Designing a nanobody against the bacterial ribosomal silencing factor RsfS

How can a binder cover exposed hydrocarbon without stranding the polar groups beside it? This site on RsfS mixes aliphatic and aromatic side chains from strands, loops and a helix with acidic residues and open backbone. Every structure and binding outcome here is computed, and none is measured.

Target sequence: MGPSESPGGKVVIDLDSLEKVRIIASTVRDKKAKDVTVLELKEISIITDYFVVCSGESTTQVRAIVDHIEERLRSQGFRPAGVEGYRNSQWILMDFGDVIVHVFEDETRKFYTIEKLWLDAPRIEI

Starting nanobody: QVQLQESGGGLVQAGGSLRLSCAASGNTFGVYSMGWYRQAPGKEREFVAAIELLGITKYADSVKGRFTISRDNAKNTVYLQMNSLKPEDTAVYYCASNRPKYWGQGTQVTVSS

Here is the predicted structure of the unmutated complex.
């Protein structure tokens, strides 16, 4: 971790990733997000180690959840590498590298059923 | 048991474009992410781009804005559109799946100046 980059892809330091997941989960619950689910992808994804998935009841709440995540993680020194879908706010994706956050409006989440696509991914209680 | 077959490599002038394809076959129900790595002579294999089931993508910094990865889930095929190619993009390009767990045989891309 020190001055050198991790070889060959994903960062091996799960504790930093899990702490990031813990902060995000706490943050979305503070904004009354629904159905907060954490998927562990370390053994099945090239791209990331965790998904955090949750819902808001409206696009306004979805934006509020996302804004709160960004503020909370920025105060911890983390900024997302990318944010997608913010303008429509039916499905906002926040890419923090080793953690990707999905914030859905309720009806949009029912349509995509993202958890069913990753049936084999372990769920984590946090 | 997943087999990955690359195609589309070749020789191209700097500034040009190529499109690589990688078809996955075998037991593809467990194939969640697919991507591309490359290896130039005397260098270690490096990450290029990857895509998940719902189209979430990542790119190495060196290729952002020039390369685009896409996926046809019905065909179990991923594509790498490579634009504005540079001589430093010269490498063998390998398709990979999952963390990676599966690798293709590689396809040569050569960019002449």

Numbering runs sequentially along each chain, without an antibody scheme. All edits are in the nanobody, and each design is compared with the parent sequence, the best one so far.

Problem 1. In CDR2, Ile56 packs against the target's Phe51, Leu93 and Ile100. What does I56E do? Solution. It is expected to reduce affinity sharply, and no reliable pose emerges. The likely cause is the cost of burying a carboxylate among nonpolar side chains. The parent sequence stays.

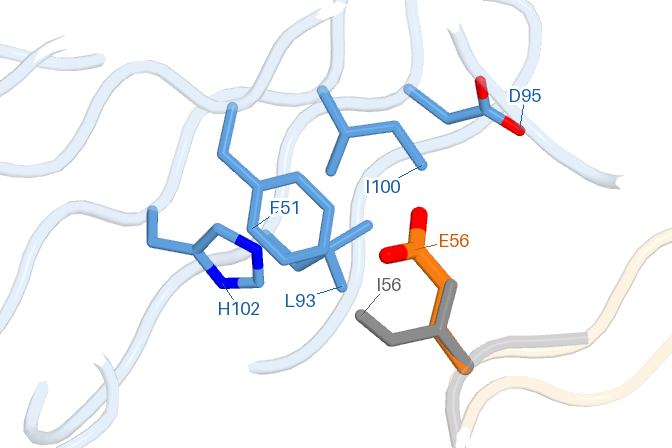
I56E overlaid on the parent pose near target Phe51, Leu93 and Ile100, with the old side chain gray, the new one orange and target residues blue. Only one of the repeated predictions is pictured each time, with dashes for its possible hydrogen bonds; a bond that most other predictions lack is treated as absent in the text.

Problem 2. Leu54 in CDR2 touches target Trp91, Ile114, Leu117 and Trp118. In CDR3, Ser97 has no steady partner, while Asn98 packs on target Ile44 and bonds backbone to backbone with Ile46. How does L54I+S97R+N98I fare? Solution. Computed binding falls steeply, leaving the placement uncertain. Larger side chains may disturb CDR3, but no single edit can be blamed. None is kept.

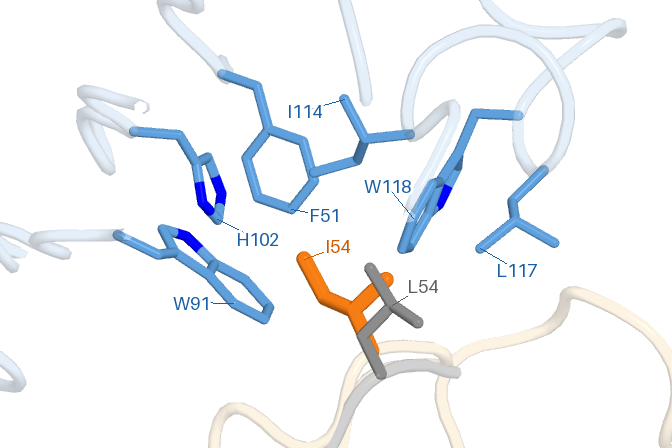
L54I overlaid on the parent pose beside target Trp91, Ile114, Leu117 and Trp118.

Problem 3. Glu52 in CDR2 rests on target Ile47, with Leu54 against the helix and Asn98 against the Ile44 loop. What follows from E52S+L54I+N98L? Solution. The design scores far below the parent sequence, with no convincing complex, and is dropped. It shares both L54I and the loss of Asn98 with design 2, so those suspects cannot be separated.

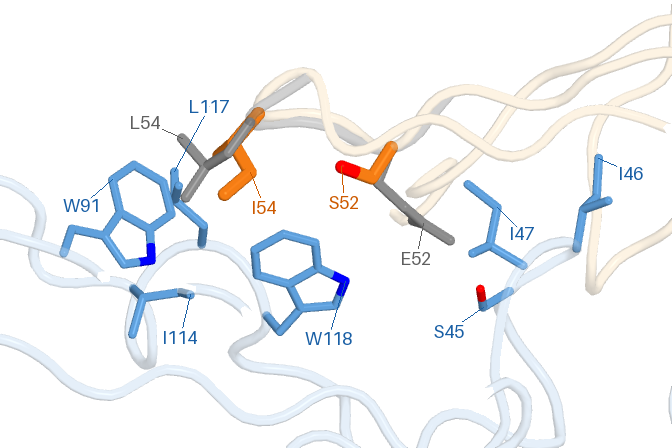
L54I and E52S overlaid on the parent pose near target Ile47, Ile114 and Trp118.

Problem 4. Gly35 in CDR1 grazes target Ile46, Leu53 in CDR2 packs on Leu117 and Trp118, and Arg99 in CDR3 forms a salt bridge with Glu43. What about G35S+L53K+R99K? Solution. Computed binding is essentially unchanged, so the parent sequence stands. Lys53 keeps the packing, plausibly through its methylenes, and hydrogen-bonds to the target's Leu117 backbone. Lys99 trades the salt bridge for a bond to the Lys42 backbone. The nanobody's Ser33 and Asn98 lose their bonds to target Ile46 while Lys58 gains one, so the changes may cancel.

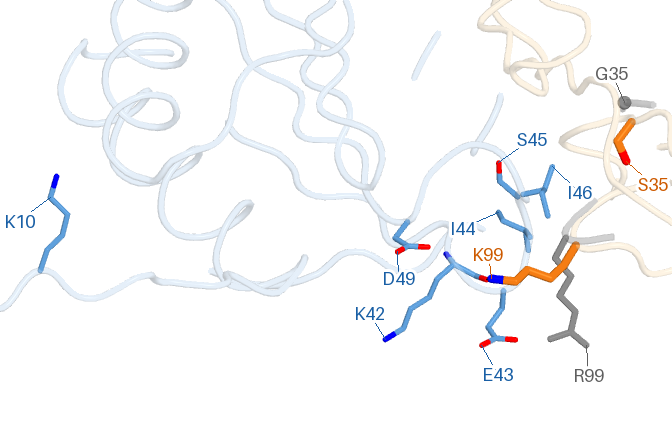
R99K and G35S beside target Lys42, Glu43 and Ile46.

Problem 5. Tyr32 in CDR1 packs on target Ile44, Trp118 and Asp120, also hydrogen-bonding to Asp120. Leu54 meets the helix and Asn98 meets Ile44. How does Y32L+L54P+N98L compare? Solution. A large loss of affinity is expected, and the pose is unresolved. Leucine cannot supply tyrosine's side-chain hydrogen bond, and proline may distort CDR2, though either explanation is tentative. The edits are discarded.

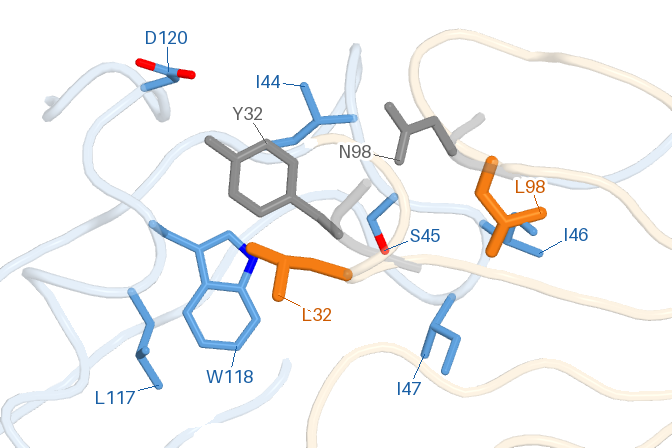
Y32L and N98L overlaid on the parent pose near target Ile44, Trp118 and Asp120.

Problem 6. Tyr32 spans target Ile44, Trp118 and Asp120, neighbouring Ser33 packs on Ile46 and bonds to its backbone, and Thr57 in CDR2 brushes Ile47. What does Y32N+S33T+T57L do? Solution. Computed binding goes down, and the parent sequence remains. Asn32 keeps Trp118 and bonds to the Leu117 backbone but gives up Ile44 and Asp120. Thr33 bonds to target Ser45 instead of Ile46, and the nanobody's Leu53 loses its packing. A new salt bridge from Arg99 to target Asp49 apparently cannot compensate.

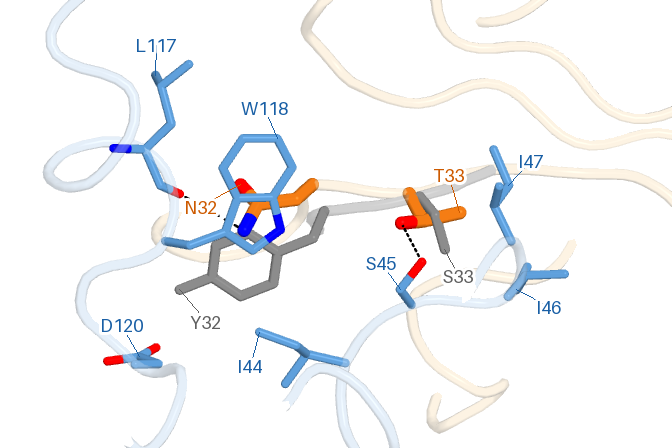
Y32N and S33T near target Ser45, Ile46, Leu117 and Trp118.

Problem 7. Gly35 and CDR2's Ile51 only skim target Ile46 and Ile47, respectively, while Leu54 sits among Trp91, Ile114, Leu117 and Trp118. Where does G35S+I51V+L54F land? Solution. It scores far below the parent sequence, lacks a trustworthy pose and is set aside. Phenylalanine may be too bulky here, although it is not tested alone.

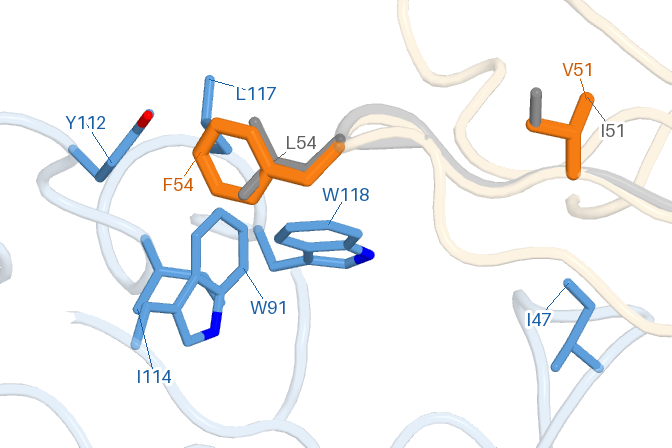
L54F and I51V overlaid on the parent pose near target Ile47, Trp91 and Trp118.

Problem 8. Phe29 and Gly30 in CDR1 have no lasting target contact, and Pro100 in CDR3 hardly reaches Ile46. What is the effect of F29S+G30S+P100G? Solution. These edits are expected to reduce affinity and yield no dependable pose, so they are dropped. Contacts do not explain the loss. Changing glycine and proline may alter the loop shapes.

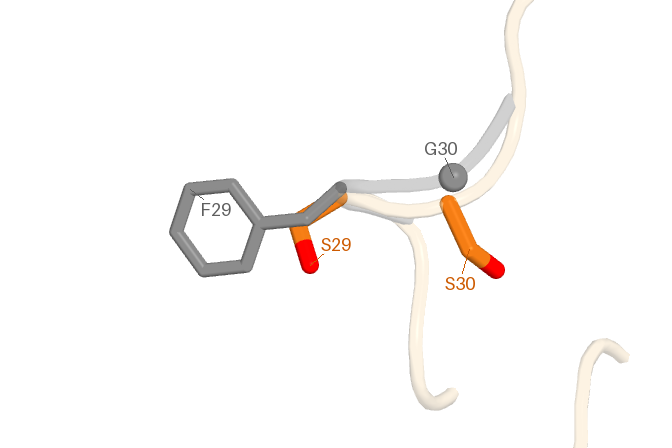
F29S and G30S, with no target residue close enough to draw.

Problem 9. Glu52 packs on target Ile47. What happens with E52D, which keeps the charge but removes a methylene? Solution. Computed binding goes up, and this design becomes the parent sequence. Asp52 touches target Trp118 as well as Ile47, although the nanobody's Ala50 loses Ile47. Arg99 gains a bond to the target's Thr48 backbone and a salt bridge with Asp49. The shorter side chain may let the whole interface settle more favorably.

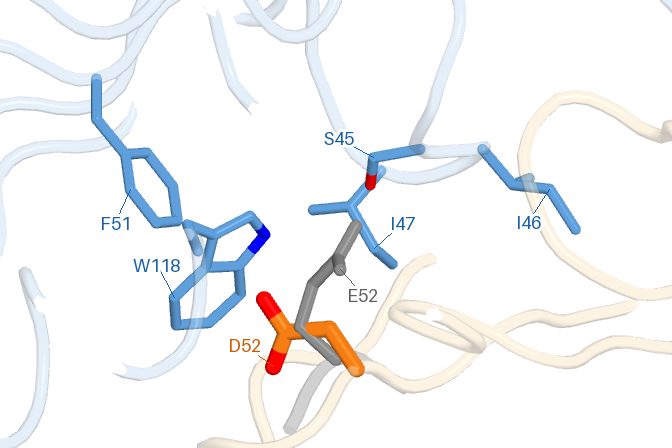
E52D beside target Ile47 and Trp118.

Problem 10. Asp52 touches target Ile47 and Trp118, and Tyr59 in CDR2 has no regular contact. Arg99 bonds to the backbone of target Lys42, Ser45 and Thr48 and pairs with Asp49. How does D52N+Y59F+R99Y fare? Solution. Computed binding drops heavily, with no credible pose, and the parent sequence holds. Tyrosine cannot reproduce arginine's charge and spread of hydrogen-bond donors, a plausible cause, though neutralizing Asp52 may also matter.

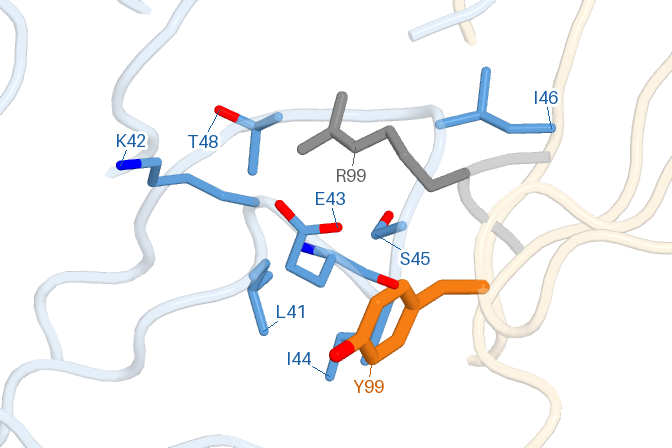
R99Y overlaid on the parent pose near target Lys42, Ser45 and Thr48.

Problem 11. Asp52 and CDR2's Lys58 both touch target Ile47, Lys58 also pairs with Asp95, and Asn98 rests on Ile44. What does D52Y+K58W+N98T bring? Solution. The design is expected to reduce affinity greatly and cannot be placed with confidence. The aromatic rings may crowd Ile47, and tryptophan cannot form the salt bridge. Nothing carries forward.

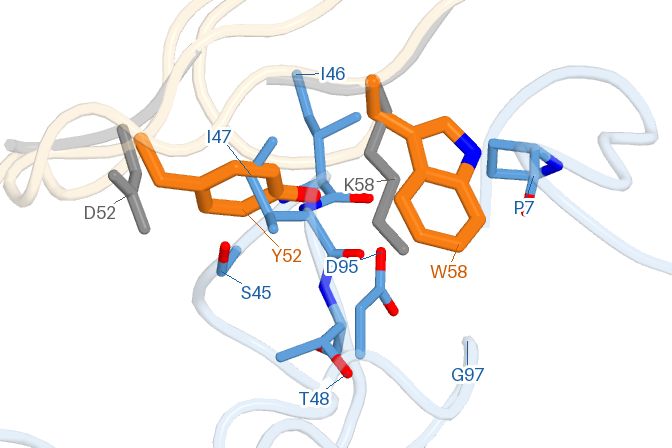
D52Y and K58W overlaid on the parent pose near target Ile47 and Asp95.

Problem 12. Ile51 and Pro100 lightly touch target Ile47 and Ile46, respectively, while Leu54 packs on Phe51, Trp91, Ile114, Leu117 and Trp118. How does I51V+L54I+P100N compare? Solution. It scores above the parent sequence and replaces it. Ile54 keeps Trp91, Ile114 and Trp118, and the other edited positions stay marginal. Contacts do not explain the gain, and no edit earns individual credit. L54I is evidently tolerated here, shifting suspicion in designs 2 and 3 toward its companions.

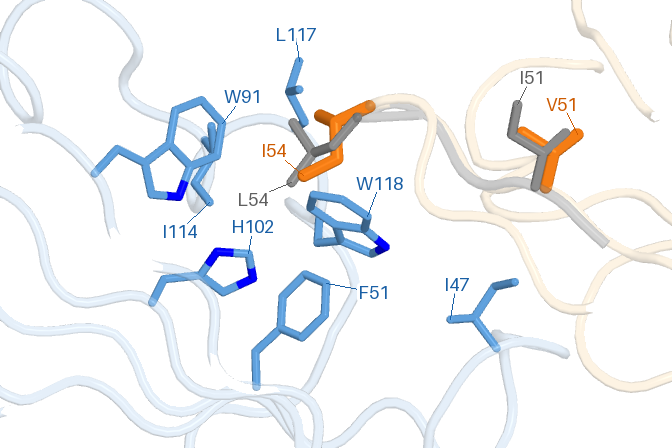
L54I and I51V near target Ile47, Trp91, Ile114 and Trp118.

Problem 13. Tyr32 packs on target Ile44, Trp118 and Asp120, bonding to the side chain and backbone of Asp120. Ile56 covers Ile47, Phe51, Leu93 and Ile100, and Ser97 grazes Ile46. What comes of Y32I+I56V+S97K? Solution. Computed binding goes far down, no firm pose is found, and the edits are dropped. Losing tyrosine's ring and hydroxyl, shortening residue 56 and adding a long cation could each contribute.

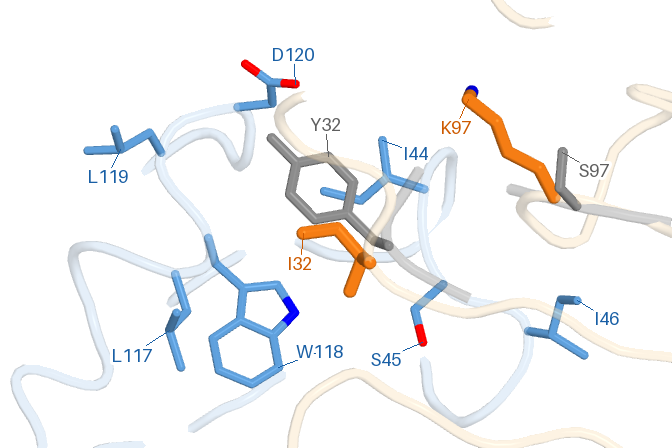
Y32I and S97K near target Ile44, Ile46, Trp118 and Asp120.

Problem 14. Ser33 packs on target Ser45 and Ile46 and bonds to the Ile46 backbone. What does S33N do? Solution. It is expected to reduce affinity, so serine stays. Asn33 keeps those contacts and adds a bond to the Ile44 backbone, while the nanobody's Ala50 regains target Ile47. The contacts leave the loss unexplained, though the larger amide may be costly to desolvate or accommodate.

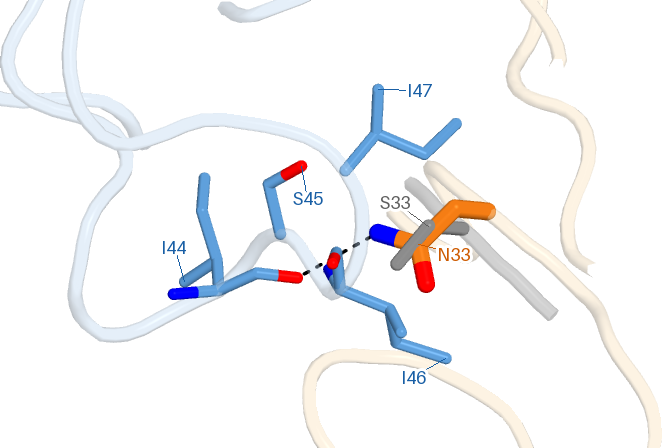
S33N beside target Ile44, Ser45 and Ile46.

Problem 15. Val51 makes only glancing contact with target Ile47. How does V51T fare? Solution. It scores about level with the parent sequence, which is retained. Thr51 is just as peripheral, probably explaining why swapping a methyl for a hydroxyl matters little.

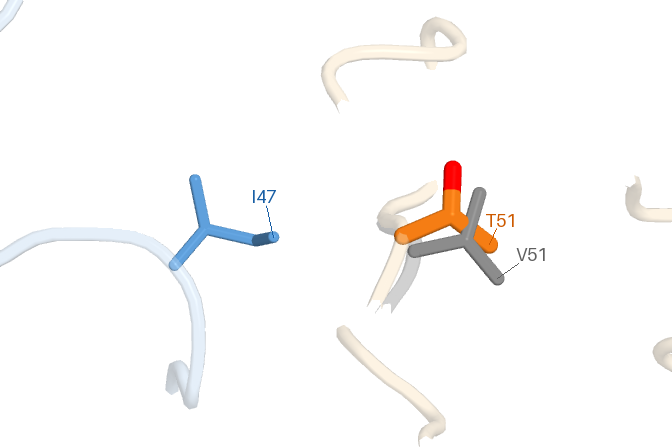
V51T beside target Ile47.

Problem 16. Phe29 now packs on target Leu119, Leu53 lies on Leu117 and Trp118, and Ser97 skims Ile46. What is the result of F29S+L53I+S97V? Solution. The edits are expected to enhance affinity and are kept. Ser29 has no steady partner, Ile53 retains only Trp118, and Val97 remains marginal. The nanobody's Ala50 and Lys58 gain packing and a backbone bond, respectively, at target Ile47. However, Ile54 loses Trp91 and Trp118, and Lys58 loses Asp95. A better fit around Ile47 is possible, but these mixed changes do not establish the cause.

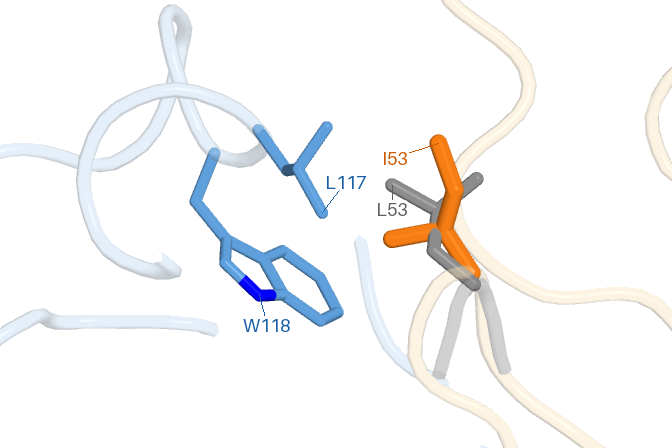
L53I beside target Leu117 and Trp118.

Design 16 is the best overall, carrying F29S+I51V+E52D+L53I+L54I+S97V+P100N. Its computed binding is far above that of the starting nanobody, and its interface is confidently predicted.

Final nanobody: QVQLQESGGGLVQAGGSLRLSCAASGNTSGVYSMGWYRQAPGKEREFVAAVDIIGITKYADSVKGRFTISRDNAKNTVYLQMNSLKPEDTAVYYCAVNRNKYWGQGTQVTVSS

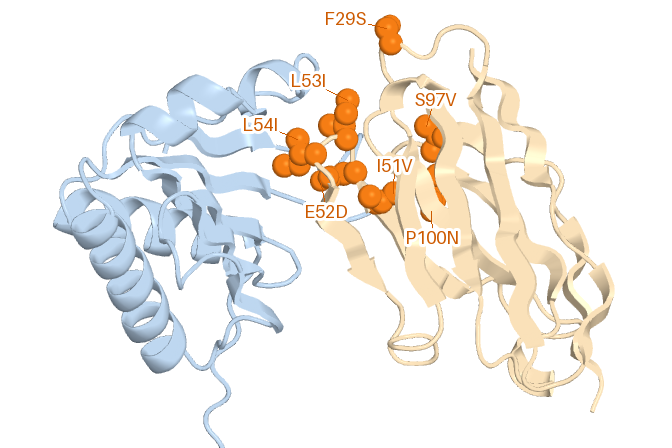
The whole final complex, with the target pale blue, the nanobody pale orange and side chains that differ from the start as orange spheres.

What does RsfS want from a binder? On its nonpolar surface, the predictions favor aliphatic side chains: nanobody Ile56 on target Phe51, Leu93 and Ile100, Ile54 on Phe51 and Ile114, and Ile53 on Trp118. Beside these, they prefer a short aspartate at 52 to glutamate, and retain Tyr32 to span target Ile44, Trp118 and Asp120.

Along the target's loop from Lys42 to Asp49, they favor packing combined with backbone hydrogen bonds. Nanobody Phe47, Ala50 and Asn98 cover the isoleucines, while small Ser33 and long Lys58 reach the backbone. Position 99 suits a cation, with arginine bonding to the backbone and pairing with target Asp49.

The predictions argue most directly against glutamate at nanobody position 56 and asparagine at 33, even though the latter adds a hydrogen bond. On weaker evidence from combined edits, they also disfavor replacing Tyr32 or Asn98, aromatics at 52, 54, 58 or 99, proline at 54, and long cations at 97.